# Minibinder design against a dodecin domain-containing protein

Target, a bacterial dodecin domain-containing protein: MGKIKAEFVVLEGNSVEITTKLNELLDTFQESGATIKDIKVNYTKEHGFDGFLVAYTIILEVPKEMELEA

Starting binder: SELERMAQELAERARGAPSEEEVKRLAREEVKAAGPSLELKSVKAYREKDKKGREILIVDMNIRADDEPVDLRLRIQLS

Here is the predicted structure of the unmutated complex.
């Protein structure tokens, strides 16, 4: 079985920008061989005039023979 | 959970930290403050840029949560 890794990710922007950044990151994880096991929104906070800070907890399963870390 | 709450507090404080050394100090402080169920075994902190030049703070932690090992990475977009 693979190894479980947690990523706590804080993104900034309006809702479209944040969704785009999240999807790019998820694509990167999957291209590296990880499986997305769960995604949880931890908090949302207004930031700037019309933007947000959003924190996600992402649970990954990574093959034991590989590390996902950059 | 205690781990998620700790991660949130650390992320908020780390965004304003002036150096990687201060980030590591904050990590030690926040894990200790979260309670005896969490133990920080190691921490690394560094900044990197994504493809669009956005600066990201990376905090890599090995934690024992009720004696279970957890690999936790904070990935914090800096403005």
């Amino acid at each position: 079985m693979g190894k479980i890794k947690a990523e706590f990710v804080v993104l900034e922007g309006n809702s479209v920008e944040i969704t785009t950044k999240l999807n790019e990151l998820l694509d990167t994880f999957q291209e590296s061989g990880a499986t997305i096991k769960d995604i949880k929104v931890n908090y949302t906070k207004e930031h700037g005039f019309d933007g947000f800070l959003v924190a996600y907890t992402i649970i990954l399963e990574v093959p034991k023979e590989m590390e996902l870390e950059a | 959970s205690e781990l998620e709450r700790m991660a949130q507090e650390l992320a908020e404080r780390a965004r304003g930290a002036p150096s990687e050394e201060e980030v590591k100090r904050l990590a030690r402080e926040e894990v200790k403050a979260a309670g005896p169920s969490l133990e920080l075994k190691s921490v690394k902190a560094y900044r990197e840029k994504d493809k669009k030049g956005r600066e990201i703070l990376i905090v890599d932690m090995n934690i024992r949560a009720d004696d279970e090992p957890v690999d936790l990475r904070l990935r914090i977009q800096l403005s």

All structures and changes in binding described here were predicted, not measured.

## The strand pairing and its flanks

Trial 1 made R54P+R73Y. Binder R54 had touched target K21 and formed a salt bridge with E24. Binder R73, in strand 3, had paired its backbone with target A6 and F8 and rested against E7 and E69. With both replacements, predicted binding came out far weaker than for the starting design. No reliable complex emerged. Proline lacks a backbone NH and may have disturbed strand 2, though either change could have been responsible.

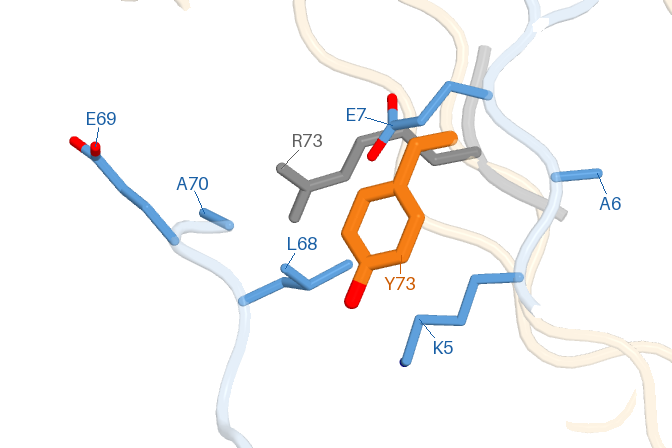
R73Y near target K5, E7 and E69, with the old side chain gray, the new one orange and target residues blue. The close-ups each come from a single predicted structure, whose polar contacts are dashed; some don't hold up in repeat predictions, and the text doesn't count them.

Trial 2 made D71W+L72R in strand 3. Both old residues had contacted target A6, and the aspartate had formed a salt bridge with target K3. Carrying these replacements, the binder was predicted to bind far worse. Its position became uncertain, perhaps because removing an acid and adding a base beside a target lysine was unfavorable.

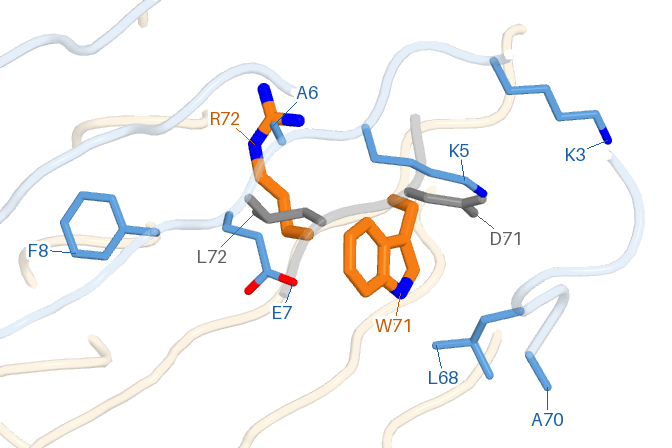
D71W+L72R with target K3, K5 and A6.

Trial 3 made A7V+D71N. Binder A7, in helix 1, had lain against target F8, while binder D71 had paired with target K3. With these introduced, computed affinity fell sharply, leaving no dependable binding mode. Valine may have crowded the aromatic ring, and neutral asparagine could not supply a salt bridge.

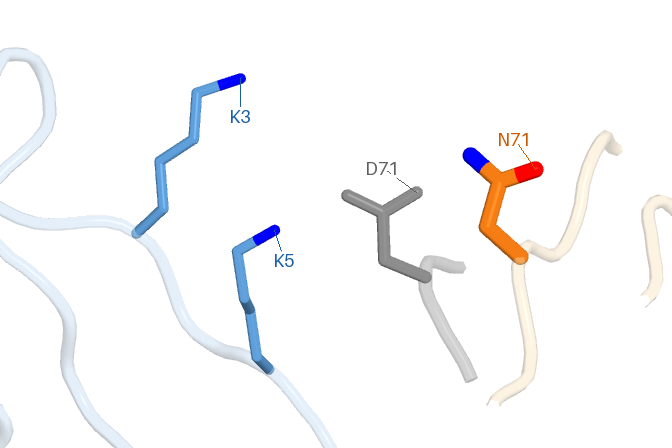
D71N beside target K3 and K5.

Trial 4 made R15M+I76V+Q77R. Binder R15 had reached target E12 and L53, the isoleucine had touched target V10, and the glutamine had hydrogen-bonded to target V10, E12 and K21. In the prediction, the combination seemed to hurt binding badly. The new contacts could not be established, but a lost salt bridge to target E12 and repulsion from target K21 were plausible causes.

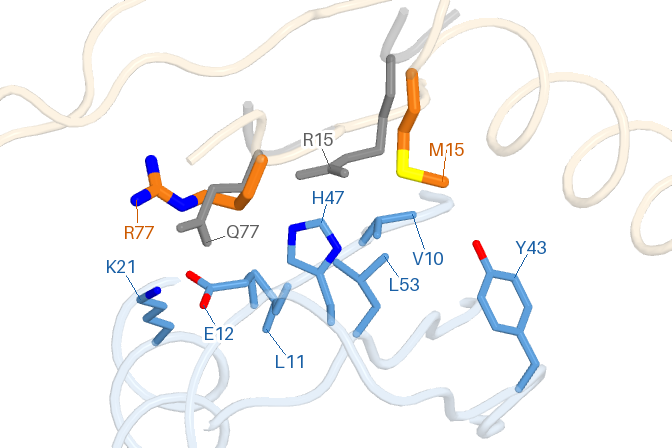
R15M+Q77R among target E12, K21 and L53.

Trial 5 made Q8R+N62A+Q77T. Binder Q8 had touched target Y43, binder N62 had no stable partner, and binder Q77 had spanned target V10, E12 and K21. The variant was predicted to lose affinity. The arginine still met target Y43, but the threonine held only target V10, probably being too short to reach further. Binder E4 also stopped packing against target K40.

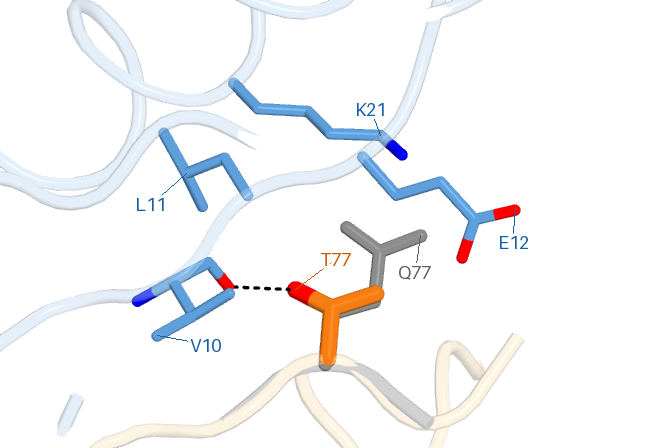
Q77T with target V10, E12 and K21.

Trial 6 made A7S+R73A+R75T. The alanine had touched target F8, and both arginines had paired with the target strand. Binder R75 had also formed a salt bridge with target E7 and covered V9 and L25. The modelled effect on binding was strongly negative, with no credible complex. The shorter replacements in strand 3 probably gave up packing and charge pairing that backbone bonds could not make up for.

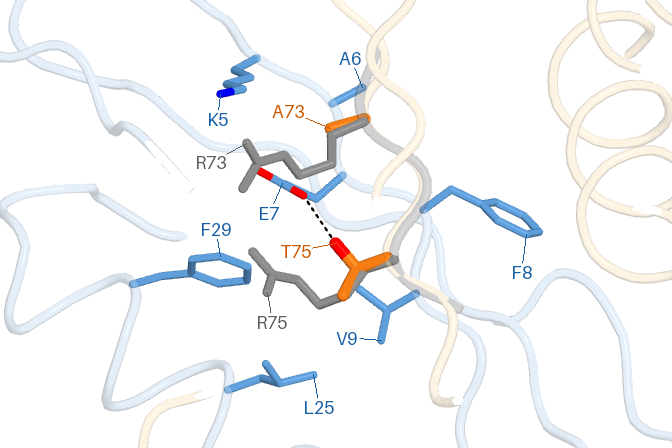
R73A+R75T near target E7, V9 and L25.

## Helix 1 and the binder's sheet

Trial 7 made E12D+I58L. Binder E12, in helix 1, had only grazed target Y43 and K45, and binder I58, in strand 2, had made no lasting contact. With this pair, predicted binding came out stronger, and the variant became the working design. The aspartate hydrogen-bonded to target Y43, which may have helped, although the leucine could have contributed without a steady target contact.

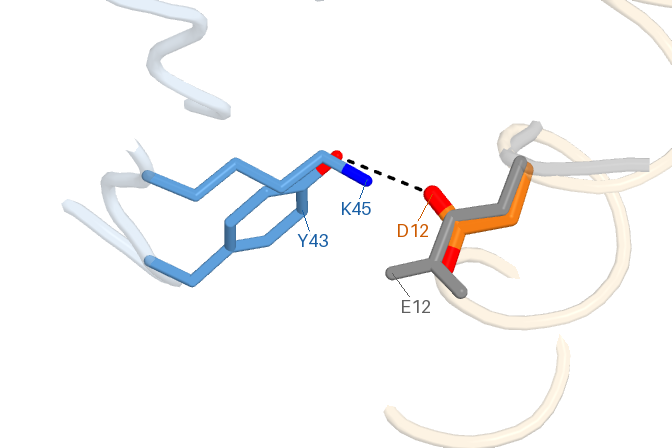
E12D beside target Y43 and K45.

Trial 8 made N62D+D67G+L74V. Of these binder residues, only L74 had a steady partner, target F8. Carrying all three, the binder was expected to bind much like the working design, and they were not kept. Valine still met the ring. New contacts from binder E4 and Q8 may have offset those lost by binder A11, D12 and I76.

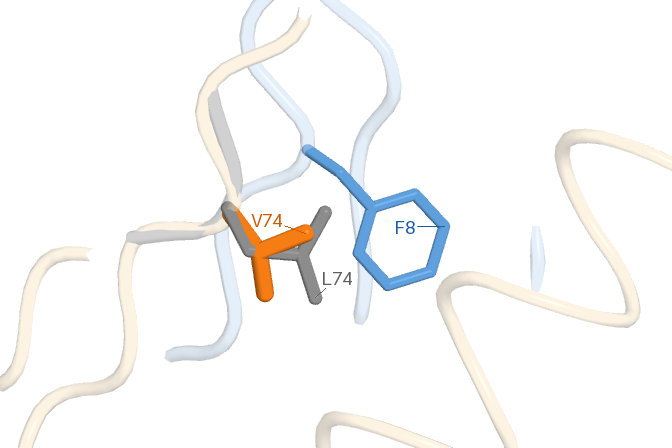
L74V next to target F8.

Trial 9 made S37A+Y46R+E48A, at one loop and two strand 1 positions that had not engaged the target. With these introduced, predicted affinity rose, and they joined E12D+I58L in the working design. Binder R46 and A48 merely brushed target A70. Elsewhere, binder E4, Q8 and K51 gained contacts with target T57, F8 and T28 respectively, while the hydrogen bond to target Y43 disappeared. A more positive sheet may have suited the target's acidic tail, but the replacements' own contacts did not explain the gain.

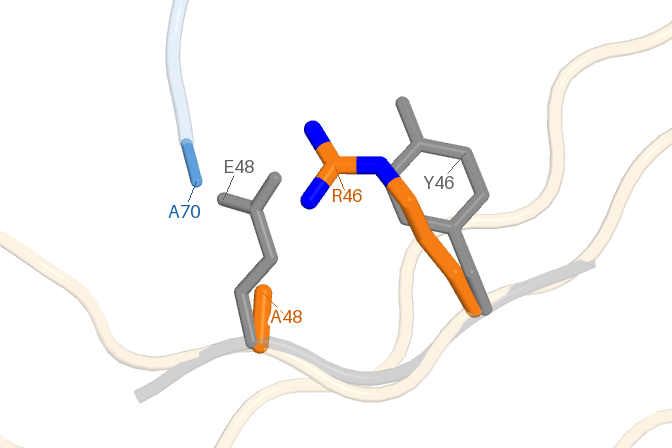
Y46R+E48A with target A70.

## The middle of strand 3 and the target's tail

Trial 10 made R15L+R73H. Binder R15 had formed a salt bridge with target E12, while binder R73 had lain against target E7 and bonded to the backbone of L68. The pair seemed to hurt modelled binding severely. No trustworthy arrangement was found, possibly because neither replacement offered arginine's reach or dependable charge.

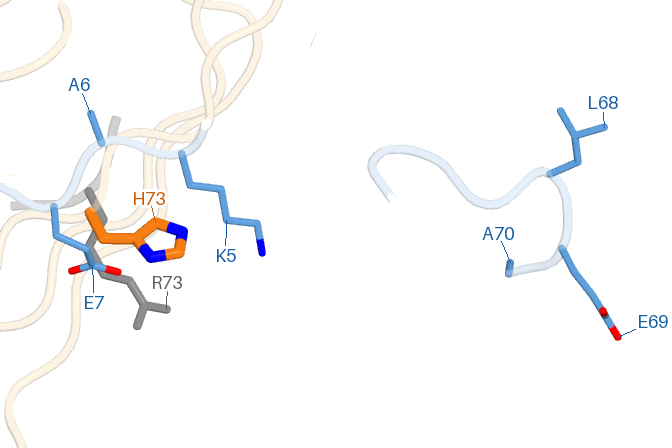
R73H near target E7, L68 and E69.

Trial 11 made A7R+R15H+R73Y, at positions that had touched target F8, E12 and E7 respectively. The variant was predicted to lose much of its affinity and could not be placed reliably. Besides the loss of two arginine contacts, a long side chain may not have fitted where alanine had met the ring.

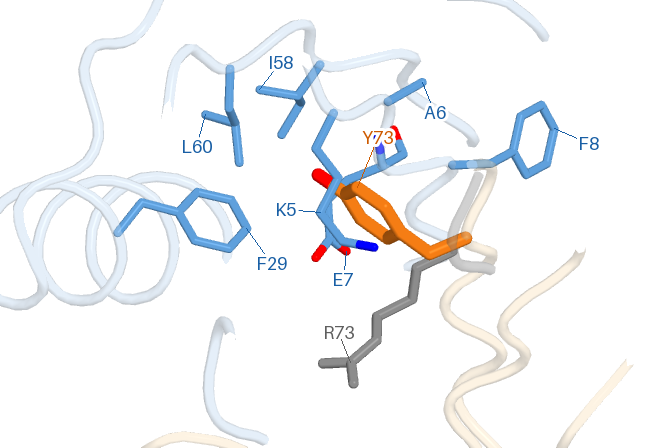
R73Y, with the variant overlaid on the earlier design's pose, near target K5, E7 and F29.

Trial 12 made K49I+I56Y+R73Y. Binder K49 had skimmed target A70, binder I56 had packed against it, and binder R73 had reached target E7 and L68. The computed effect on binding was strongly negative, and the interface was left unresolved. Two bulky rings may have crowded the target's tail.

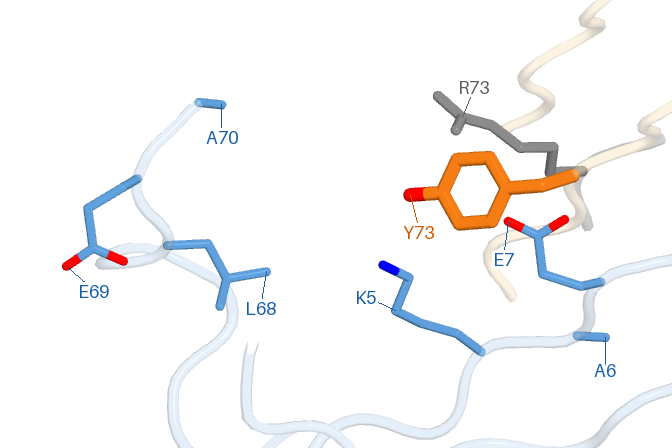
R73Y with target E7, L68 and A70.

## Around the target's helix and strand edge

Trial 13 made Q8R+R46Y+Q77N. Binder Q8 had touched target F8 and Y43, binder R46 had grazed target A70, and binder Q77 had bonded to target V10, E12 and K21. With these replacements, predicted binding came out weaker than for the working design. The new arginine lost target F8 and the tyrosine found no partner. The asparagine kept target V10 and K21 but traded E12 for L11, again suggesting that glutamine's length mattered. A salt bridge from binder D60 to target K5 also vanished, although binder D12 and S79 gained hydrogen bonds.

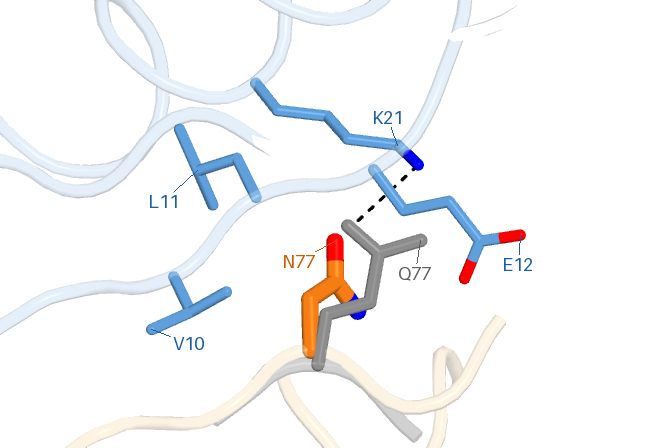
Q77N among target V10, L11, E12 and K21.

Trial 14 made K51G+L72R+R75E. Binder K51, in a loop, had met target T28 and E31, the leucine had touched target A6, and the arginine had paired with target E7 while covering V9, L25 and F29. Carrying these changes, the binder was predicted to bind far worse and had no well-defined position. The new glutamate was probably repelled by target E7, though it was not tested alone.

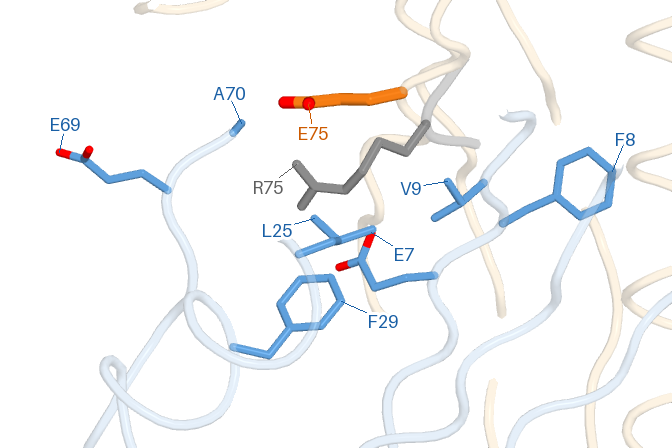
R75E near target E7, V9, L25 and F29.

Trial 15 made R73M+R75Q. Both arginines had contacted target E7 and bonded to the backbone of the target's tail. With the pair introduced, computed affinity fell steeply, and no convincing complex remained. Since both replacements were fairly long but neutral, the charged guanidinium group likely mattered at one or both positions.

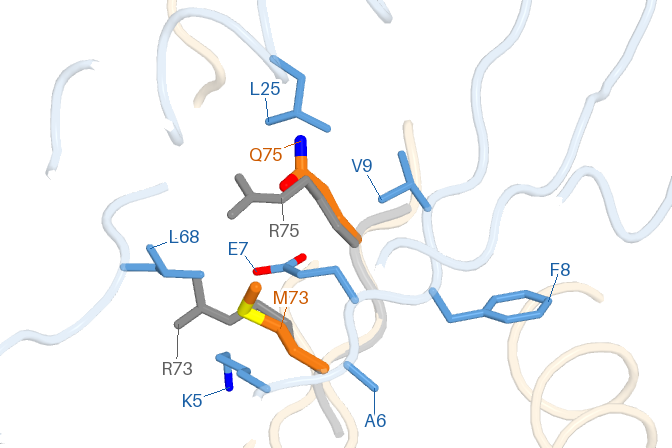
R73M+R75Q, superimposed on the earlier design's pose, with target E7, V9 and L68.

Trial 16 made R15K+K51R+L58E. Binder R15 had contacted target E12 and L53, binder K51 had met target T28 and E31, and binder L58 had by now settled against target A70. The combination seemed to hurt predicted binding greatly. Both basic replacements kept their salt bridges, but the lysine lost target L53, and binder E58 and I56 both left target A70. Links to target T57 and K5 went too. An acid in the nonpolar patch holding the tail was a likely cause.

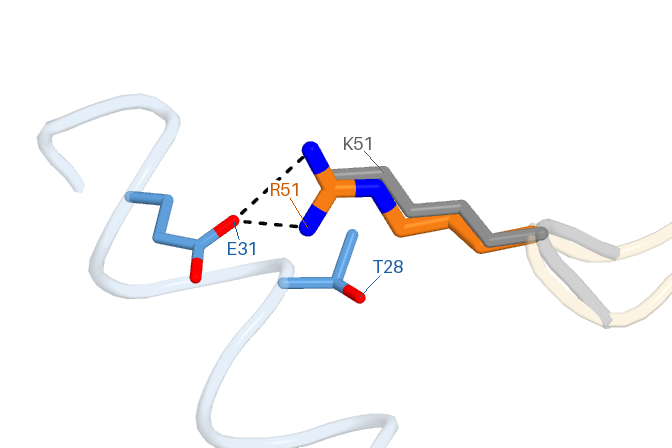
K51R beside target T28 and E31.

Trial 17 made K49E+K51I+L74Y. Binder K49 had brushed target A70, binder K51 had formed a salt bridge with target E31, and binder L74 had rested on target F8. The variant was predicted to suffer a large loss of affinity, and its contacts could not be determined. Reduced positive charge or crowding by tyrosine may have been responsible.

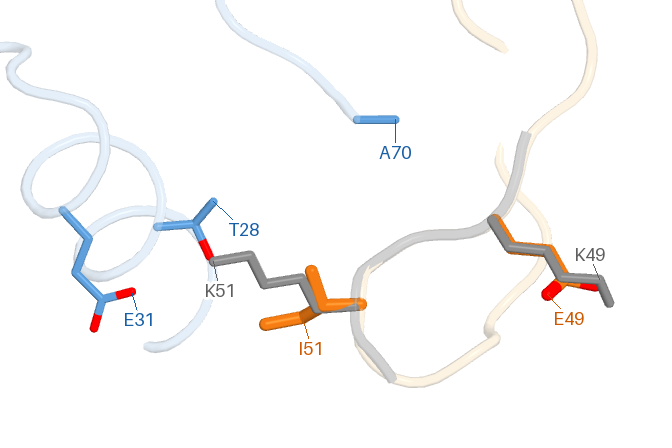
K49E+K51I with target T28, E31 and A70.

## The whole interface

The best design came from trial 9. It carried E12D+S37A+Y46R+E48A+I58L and was predicted to bind far better than the start, with a confidently modelled interface.

Final binder: SELERMAQELADRARGAPSEEEVKRLAREEVKAAGPALELKSVKARRAKDKKGREILLVDMNIRADDEPVDLRLRIQLS

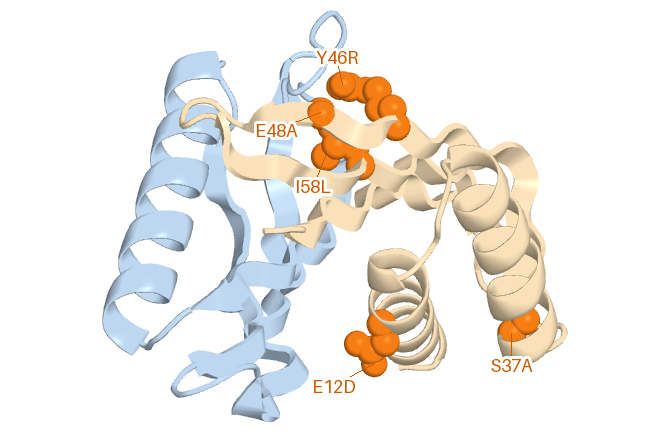
The final complex, with the target pale blue, the binder pale orange and side chains that differ from the start as orange spheres.

The predictions favored keeping binder strand 3 paired with target A6, F8 and V10. Along that binder strand they preferred an acid at 71 for target K3 and K5, aliphatic residues at 72, 74 and 76, arginines at 73 and 75 for target E7 and the tail, and glutamine at 77 for target E12 and K21.

Around this core, the favored binder had small A7 and neutral Q8 against target F8, and nonpolar I56 and L58 against target A70. Binder E4, R15 and K51 complemented the charges of target K40, E12 and E31 respectively, and binder K52 and R54 paired with target E24.

Predicted gains came from positions that had made little or no contact. The predictions disfavored combinations that removed the strand 3 charges, replaced binder R15 or Q77, added bulk near target F8 or put an acid beside the target's tail. Because every trial combined replacements, these preferences for single positions remained inferences.